# Design review of a minibinder against ribonuclease VapC

The target was ribonuclease VapC from Janthinobacterium.

Target sequence: MGAYLVDTDVIVAARKGSAAPAGVVAFFEQIAPEDRYVPVQVIAELRAGIQPSWRREAALDALALEGWLEAVLAEYAPRLLEFDLDCALVCARLQGRGTMLSVDRQIAAMGIAYGLTVVSGRLDSFAAQGLRLENPFK

Starting binder sequence: SKSRAEKIREEFQELLLVKARFRKGQLTKDEFLRQAGAIMIRIAMYLSGGKTSEAELRARYGGGTLESAKALIAAMPEPVQNPFKRLIALAE

In silico complex, binder last:
Amino acid sequence: MGAYLVDTDVIVAARKGSAAPAGVVAFFEQIAPEDRYVPVQVIAELRAGIQPSWRREAALDALALEGWLEAVLAEYAPRLLEFDLDCALVCARLQGRGTMLSVDRQIAAMGIAYGLTVVSGRLDSFAAQGLRLENPFK
Amino acid sequence: SKSRAEKIREEFQELLLVKARFRKGQLTKDEFLRQAGAIMIRIAMYLSGGKTSEAELRARYGGGTLESAKALIAAMPEPVQNPFKRLIALAE
């Protein structure tokens, strides 16, 4: 049983519980919690997604979303992965036409460096030689 | 001037920094509860729309204990209680 690096869209979809897309539900039922990892960049994206609620002055909705994010952090606390030197060196080998490092390239590099399968609905964003990908939305 | 929602947002950001300092071992449990409690009192004041003053909330909930923090959170609107419950659980 391999281990997985979980992208933002999968965690957002999972918030719906049994109402999430069937493949997402199946992923979380079949893959044990200890085999699911989250890059810290995903946490930053999740918190950034709450900011529209704050800007709309919907403070109650924003605080409820913060509570959900705290639950995500508690679930993944021992399996939050950081972008370290090895990740950076792998990231440097991923081909780009002089472009700056993107978050998606960083996550792809982390998947390679940690030996994890990236699970996402956005597989084209992560395509790289030597990276395993899985789309639970299909 | 800042809206009530923006004041709540700023206080919640401060609360996240207090949480981070506690998790890094930079605060004792008592320091964490005092600082988090003071911030949550101001959030509760803003959520009340000015109906309850900071002084009144400190009089009722300002003990700096886990028990006073739990009582304050229970007085907040139910849909917003979860992030505060999870935060003070760190002091359990």

All structures and binding outcomes described here were computed, and none was measured.

## Trial 1: Ile8Phe and Leu16Asn

Ile8Phe and Leu16Asn, both in the binder's first helix, were together predicted to diminish binding sharply. Ile8 had rested against the target's Trp54 and Leu16 against its Arg47, but the variant could not be placed reliably on the target. Crowding from the ring and loss of leucine's nonpolar surface were both plausible causes. The starting design remained the parent sequence.

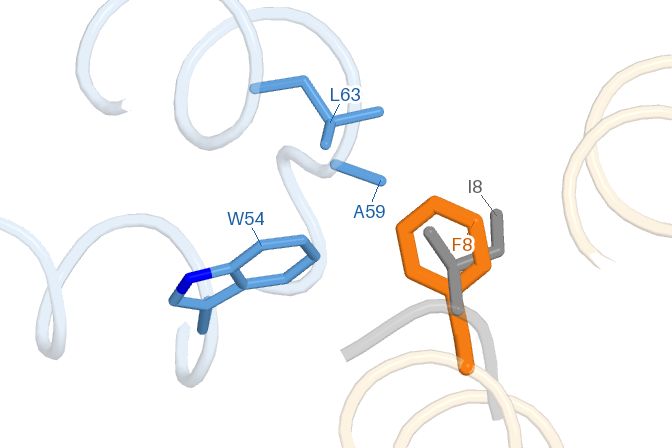
Ile8Phe overlaid on the parent's pose, with the old side chain in gray, the new one in orange and target residues Trp54, Ala59 and Leu63 in blue. Dashes in these pictures mark polar contacts in a single prediction; the text counts only contacts that most of the models share.

## Trial 2: Ser3Arg and Phe12Arg

Combining Ser3Arg with Phe12Arg gave a far poorer predicted binder, and neither swap was kept. Ser3, in a binder loop, had hydrogen-bonded to the target's Glu57, while Phe12 in helix 1 had lain against its Leu63 and Glu66. No dependable complex emerged with the arginines, so their contacts were unknown.

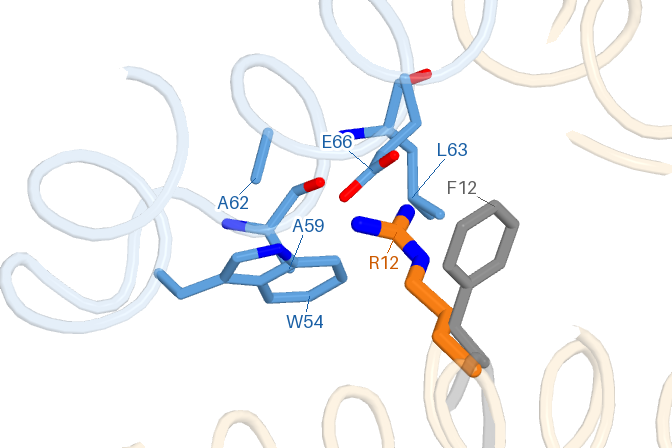
Phe12Arg superimposed on the parent's pose, near target residues Trp54, Leu63 and Glu66.

## Trial 3: Ile8Trp and Phe12Glu

The swaps Ile8Trp and Phe12Glu were expected to hurt badly and were dropped. The original side chains had covered the target's Trp54, Leu63 and Glu66, whereas the variant's position was uncertain. Glutamate probably suited neither the nonpolar Leu63 nor the negative Glu66, though tryptophan's bulk may also have interfered.

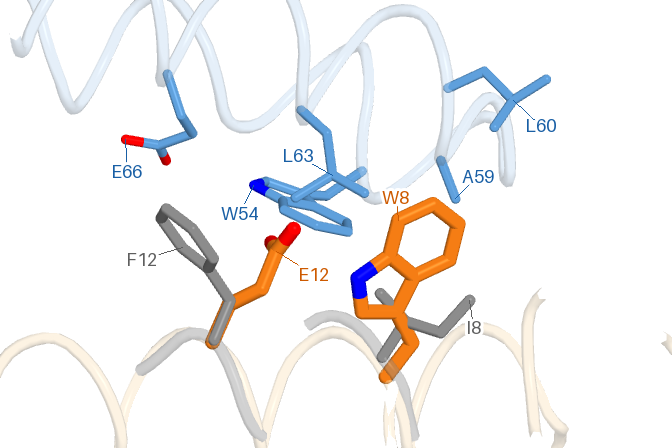
Phe12Glu and Ile8Trp laid onto the parent's pose, beside target residues Trp54, Leu63 and Glu66.

## Trial 4: Phe12Arg

On its own, Phe12Arg was predicted to be very harmful and was rejected. Again there was no trustworthy bound arrangement, so this swap was enough to account for the outcome of trial 2. Arginine might in principle have paired with the target's Glu66, but the result suggested that covering the nearby Leu63 with a ring mattered more.

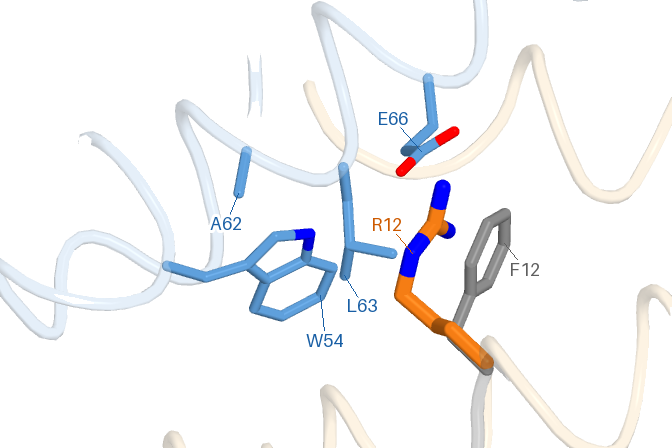
Phe12Arg overlaid on the parent's pose, with target residues Trp54, Ala62, Leu63 and Glu66.

## Trial 5: Pro79Gln and Arg86Tyr

In binder helix 5, Pro79Gln and Arg86Tyr were predicted to boost binding greatly. Pro79 had only grazed the target's Ala64, whereas Gln79 settled against its Leu60. Tyr86 kept arginine's contacts with target residues Glu70 and Ala71 and extended to Ala74. A flat ring can lie well over the shallow surface that alanines leave, and replacing proline may have eased the helix, but neither swap was tested alone. Both entered the parent sequence.

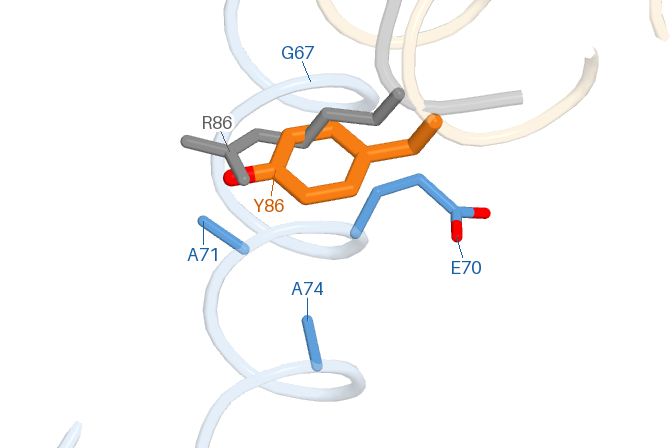
Arg86Tyr beside target residues Gly67, Glu70, Ala71 and Ala74.

## Trial 6: Gln13Asp

Gln13Asp was predicted to be harmless, leaving binding about the same. In helix 1, Gln13 had made no consistent contact, while Asp13 formed a salt bridge with the target's Arg47. The cost of drawing both charges out of water may have cancelled their attraction. The parent sequence stayed unchanged.

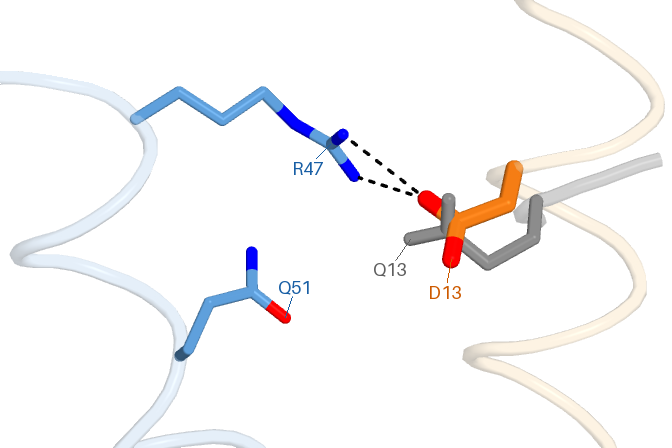
Gln13Asp with target residues Arg47 and Gln51.

## Trial 7: Phe84Ile

The Phe84Ile variant was a much poorer predicted binder and was set aside. Phe84 had reached from helix 5 to the target's Leu63, but isoleucine made no lasting contact. The binder's Phe12 also lost a contact it had in this parent with target Trp54, and Val80 lost target Leu60. The ring therefore seemed to support the surrounding interface as well.

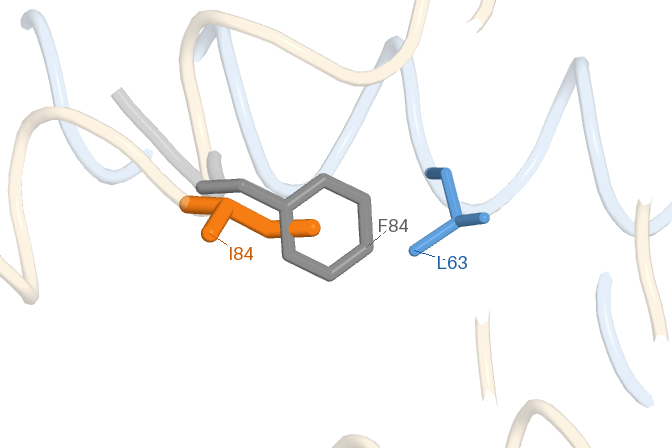
Phe84Ile next to the target's Leu63.

## Trial 8: Leu16Asp and Tyr86Arg

Leu16Asp with Tyr86Arg was expected to hurt severely, and the pair was discarded. Asp16 replaced leucine's packing against the target's Arg47 with a salt bridge. Meanwhile Arg86 no longer reached target Ala74, and the binder's Gln79 came away from target Leu60. The new charge pair apparently could not make up for the lost packing.

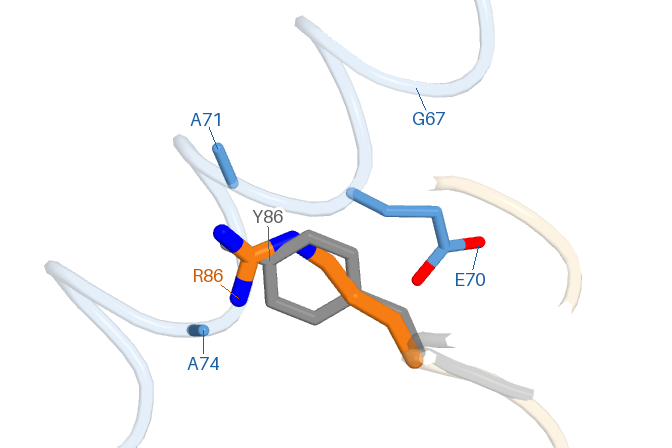
Tyr86Arg with target residues Gly67, Glu70, Ala71 and Ala74.

## Trial 9: Ala5Leu and Phe12Arg

Together, Ala5Leu and Phe12Arg were predicted to diminish binding greatly and went no further. Ala5 in helix 1 had touched the target's Glu57, and Phe12 its Trp54, Leu63 and Glu66. The variant had no well-defined placement. Since Phe12Arg had done similar damage alone, little could be learned about Leu5.

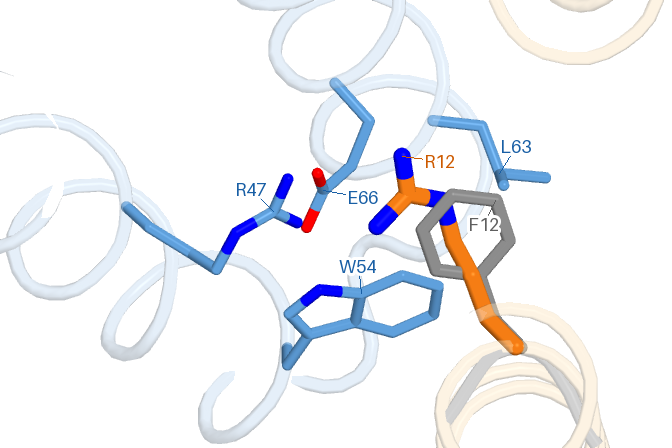
Phe12Arg superimposed on the parent's pose, among target residues Arg47, Trp54, Leu63 and Glu66.

## Trial 10: Arg9Glu and Leu16Phe

The helix 1 swaps Arg9Glu and Leu16Phe were predicted to be highly harmful and were not retained. Glu9 still lay against the target's Trp54 and added a hydrogen bond to its Gln51. Phe16 stayed on target Arg47, which also gained a hydrogen bond to the binder's Gln13. These contacts did not explain the decline.

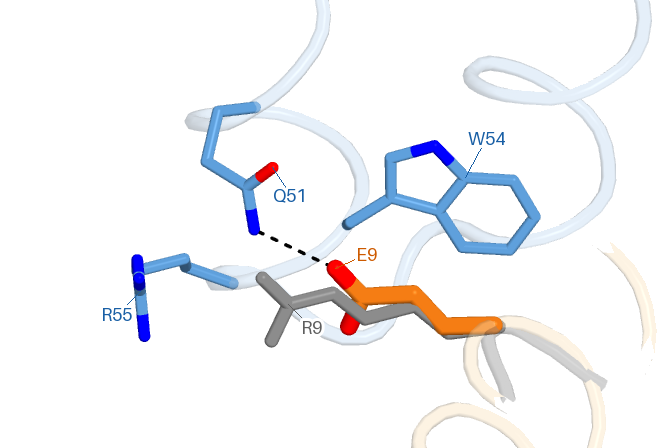
Arg9Glu near target residues Gln51, Trp54 and Arg55.

## Trial 11: Phe12Ala and Tyr86Ser

Phe12Ala plus Tyr86Ser made a far poorer predicted binder, so the parent sequence stood. One ring had covered the target's Trp54, Leu63 and Glu66, and the other its Glu70, Ala71 and Ala74. Without them no convincing complex was obtained, probably because the small replacements buried too little surface.

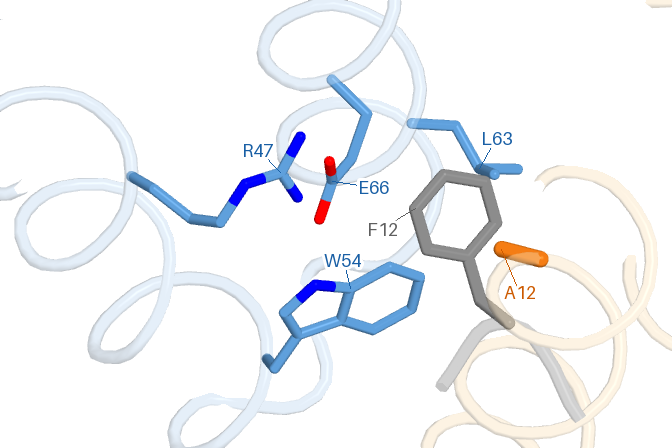
Phe12Ala with target residues Arg47, Trp54, Leu63 and Glu66.

## Trial 12: Leu16Tyr and Tyr86Trp

Leu16Tyr and Tyr86Trp were jointly expected to hurt, and neither was adopted. Tyr16 kept the contact with the target's Arg47 and added packing and a hydrogen bond to its Glu70. Trp86 met the same target residues as tyrosine had, and the binder's Gln13 gained a hydrogen bond to target Arg47. Nothing in these contacts accounted for the loss.

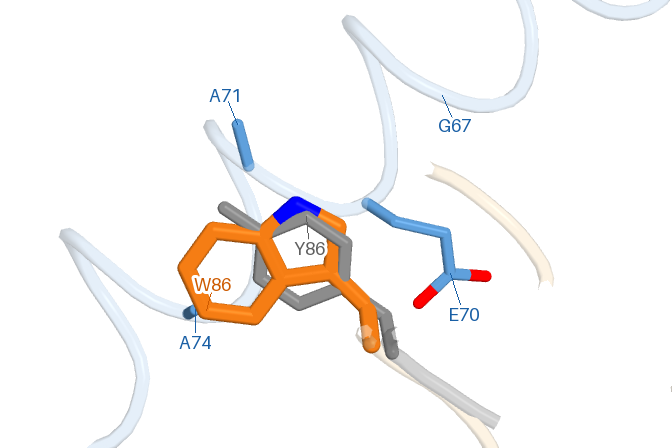
Tyr86Trp beside target residues Gly67, Glu70, Ala71 and Ala74.

## Trial 13: Glu6Gln and Gln13Asp

Pairing Glu6Gln with Gln13Asp was predicted to be helpful, and both joined the parent sequence. Asp13 again formed a salt bridge with the target's Arg47. Earlier in helix 1, Glu6 had lacked a regular partner, while Gln6 brushed target Glu57. Because Gln13Asp alone had changed little, the gain pointed to Gln6, by itself or in concert with Asp13. Removing a negative charge near Glu57 may have relieved repulsion.

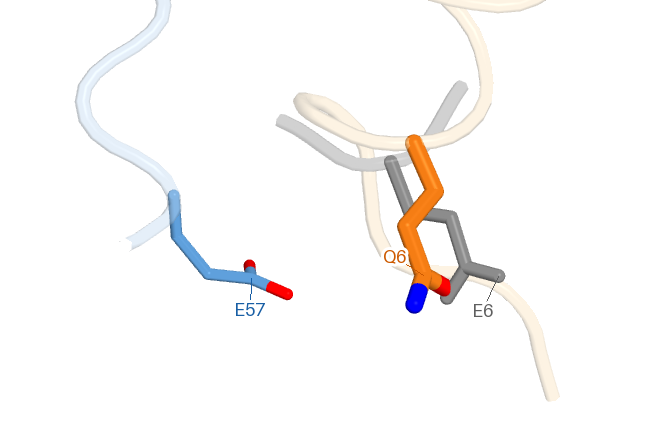
Glu6Gln near the target's Glu57.

## Trial 14: Phe12Asn and Val80Leu

Phe12Asn and Val80Leu were predicted to diminish binding steeply and were left out. Asn12 touched the target's Trp54 and hydrogen-bonded to its Glu66, but gave up Leu63. Leu80 kept valine's contacts with target Leu60 and Leu63. Elsewhere, binder residues Leu16, Gln79 and Pro83 parted from target Arg47, Leu60 and Glu66, respectively, suggesting that the fit had loosened along both binder helices.

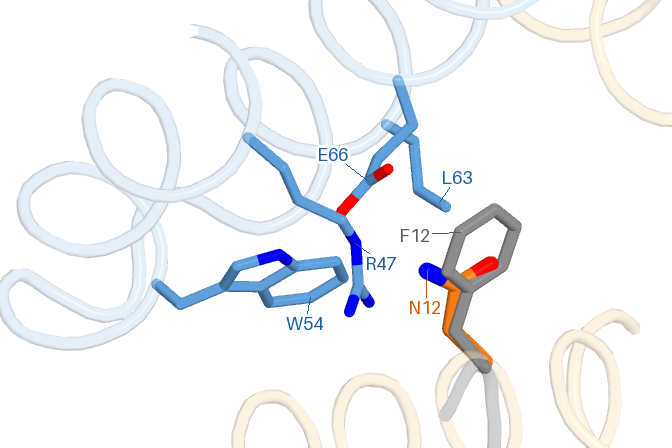
Phe12Asn among target residues Arg47, Trp54, Leu63 and Glu66.

## Trial 15: Ala5Gly and Phe84Val

With Ala5Gly and Phe84Val, the design was a much poorer predicted binder and was not carried forward. Ala5 had met the target's Glu57 and Phe84 its Leu63, but the variant's binding mode was unresolved. Valine probably fell short of Leu63 as isoleucine had, and glycine may also have destabilized helix 1.

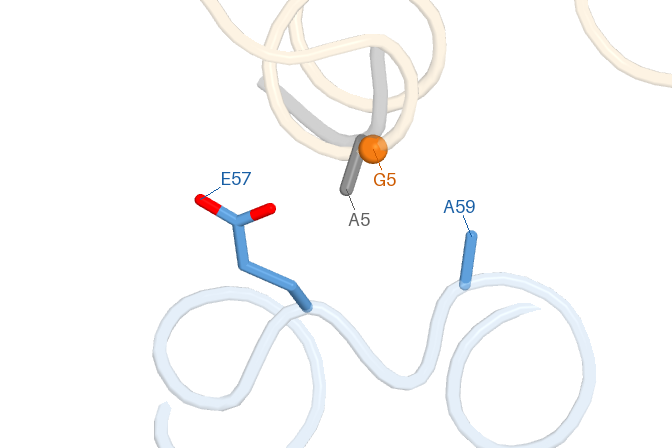
Ala5Gly with target residues Glu57 and Ala59.

## Trial 16: Val80Arg and Tyr86Val

Val80Arg alongside Tyr86Val was expected to hurt greatly, and both were dropped. Val80 had sat against the target's Leu60 and Leu63, and Tyr86 across its Glu70, Ala71 and Ala74. The variant could not be positioned with any certainty. A charge facing the leucines, the missing ring or both could have been responsible.

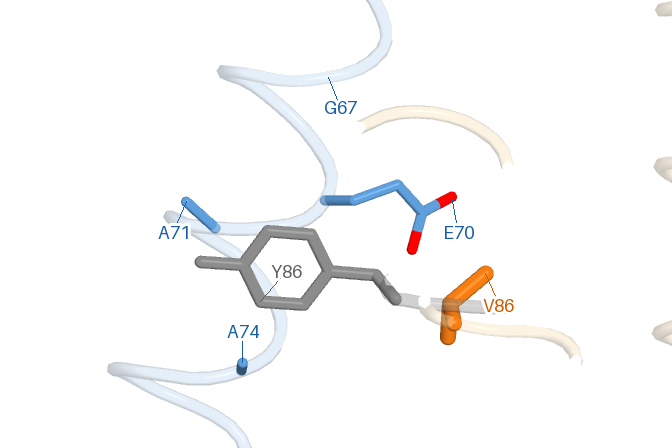
Tyr86Val near target residues Gly67, Glu70, Ala71 and Ala74.

## Trial 17: Leu47Glu

Leu47Glu, in binder helix 2, was predicted to be very harmful and was rejected. Leucine had contacted the target's Leu63, whereas glutamate lay against its Leu60 instead. The swap likely uncovered part of Leu63 while leaving a charge against a nonpolar surface.

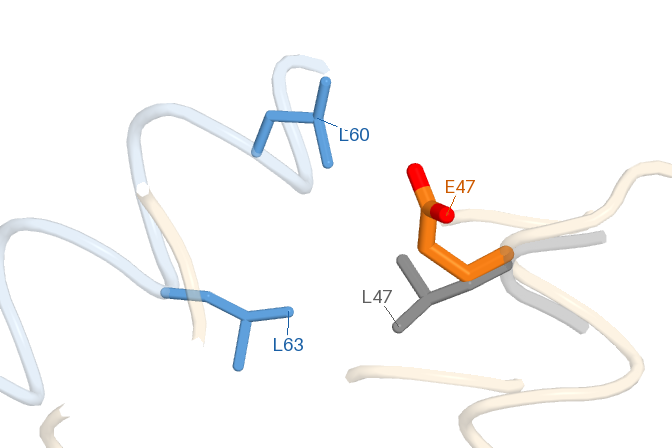
The binder's Leu47Glu swap beside target residues Leu60 and Leu63.

## Trial 18: Phe12Tyr

Phe12Tyr was predicted to boost binding and became part of the parent sequence. Tyr12 preserved the contacts with the target's Leu63 and Glu66 and also reached Trp54, which Phe12 had not done in the immediate parent. Unlike the other replacements tried here, tyrosine retained the aromatic ring. Its hydroxyl may have suited the polar edge of the patch, although no hydrogen bond to the target was seen.

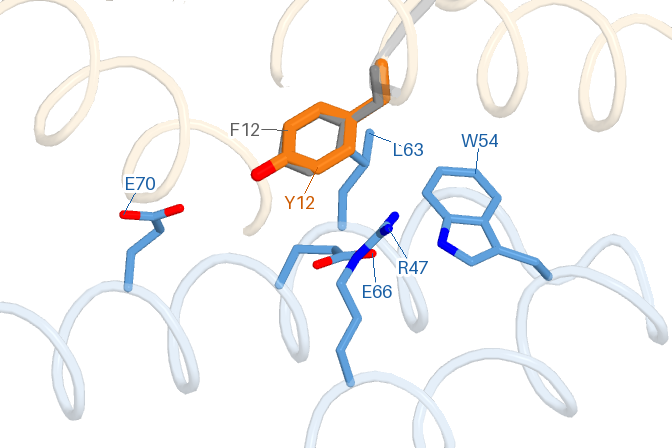
Phe12Tyr with target residues Arg47, Trp54, Leu63, Glu66 and Glu70.

## Trial 19: Arg9His and Phe84Leu

Arg9His with Phe84Leu yielded a poorer predicted binder, and neither was kept. His9 preserved the parent's hydrogen bond to target Gln51 and contact with Trp54, while avoiding arginine's close approach to the like-charged target Arg55. Leu84 lost hold of target Leu63, though the binder's Pro77 picked up Leu60. Trial 7 made the missing ring the likelier cause, but these swaps were not separated.

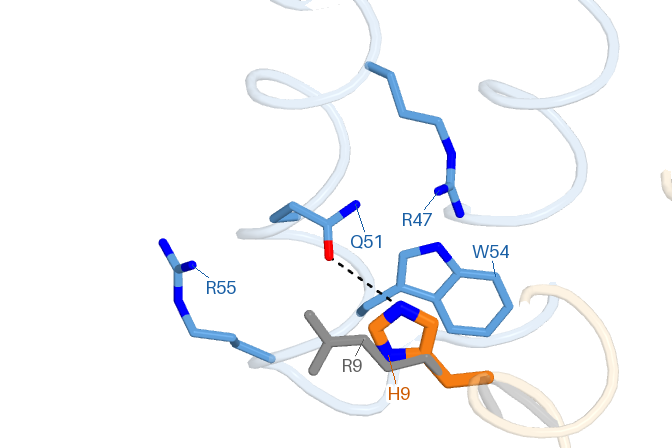
Arg9His near target residues Arg47, Gln51, Trp54 and Arg55.

## The final design

The best design came from trial 18 and carried Glu6Gln, Phe12Tyr, Gln13Asp, Pro79Gln and Arg86Tyr. It was a far better predicted binder than the start, with a confidently modelled interface.

Final binder sequence: SKSRAQKIREEYDELLLVKARFRKGQLTKDEFLRQAGAIMIRIAMYLSGGKTSEAELRARYGGGTLESAKALIAAMPEQVQNPFKYLIALAE

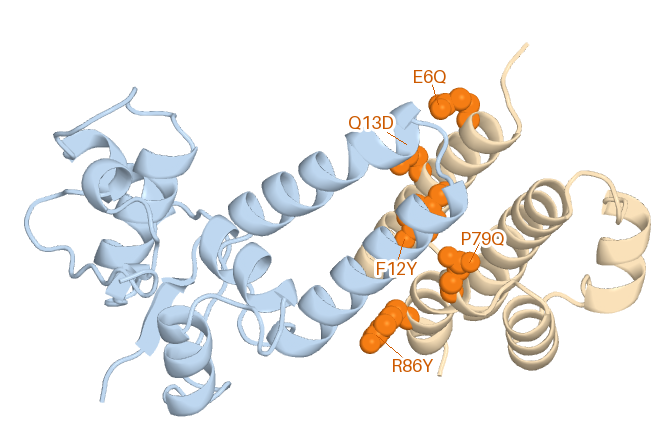
The whole final complex, with the target in pale blue, the binder in pale orange and side chains that differ from the start as orange spheres.

## What this target wants from a binder

The predictions favored nonpolar cover over the target's Trp54, Leu60 and Leu63. On the binder, that meant an aromatic ring at position 12, preferably tyrosine, and phenylalanine at 84, supported by Ile8, Leu47 and Val80. Gln79 and Tyr86 were favored as a pair, with the tyrosine spanning the target's Glu70, Ala71 and Ala74.

Around this core, the preferred design kept Leu16 against the target's Arg47 and combined Asp13, which paired with that arginine, with a neutral Gln6, which in the final model hydrogen-bonded to the backbone of target Trp54. Binder residues Ser3, Arg9 and Lys19 made polar contacts with target Glu57, Gln51 and Glu70, respectively, though their individual value was untested.

The predictions disfavored charged or small side chains at binder position 12, aliphatic replacements at 84 and a negative charge at 47. Changes at 8, 16 and 80 also fared poorly, but always in the company of another swap. Added salt bridges and hydrogen bonds did not rescue predicted binding in variants that gave up packing.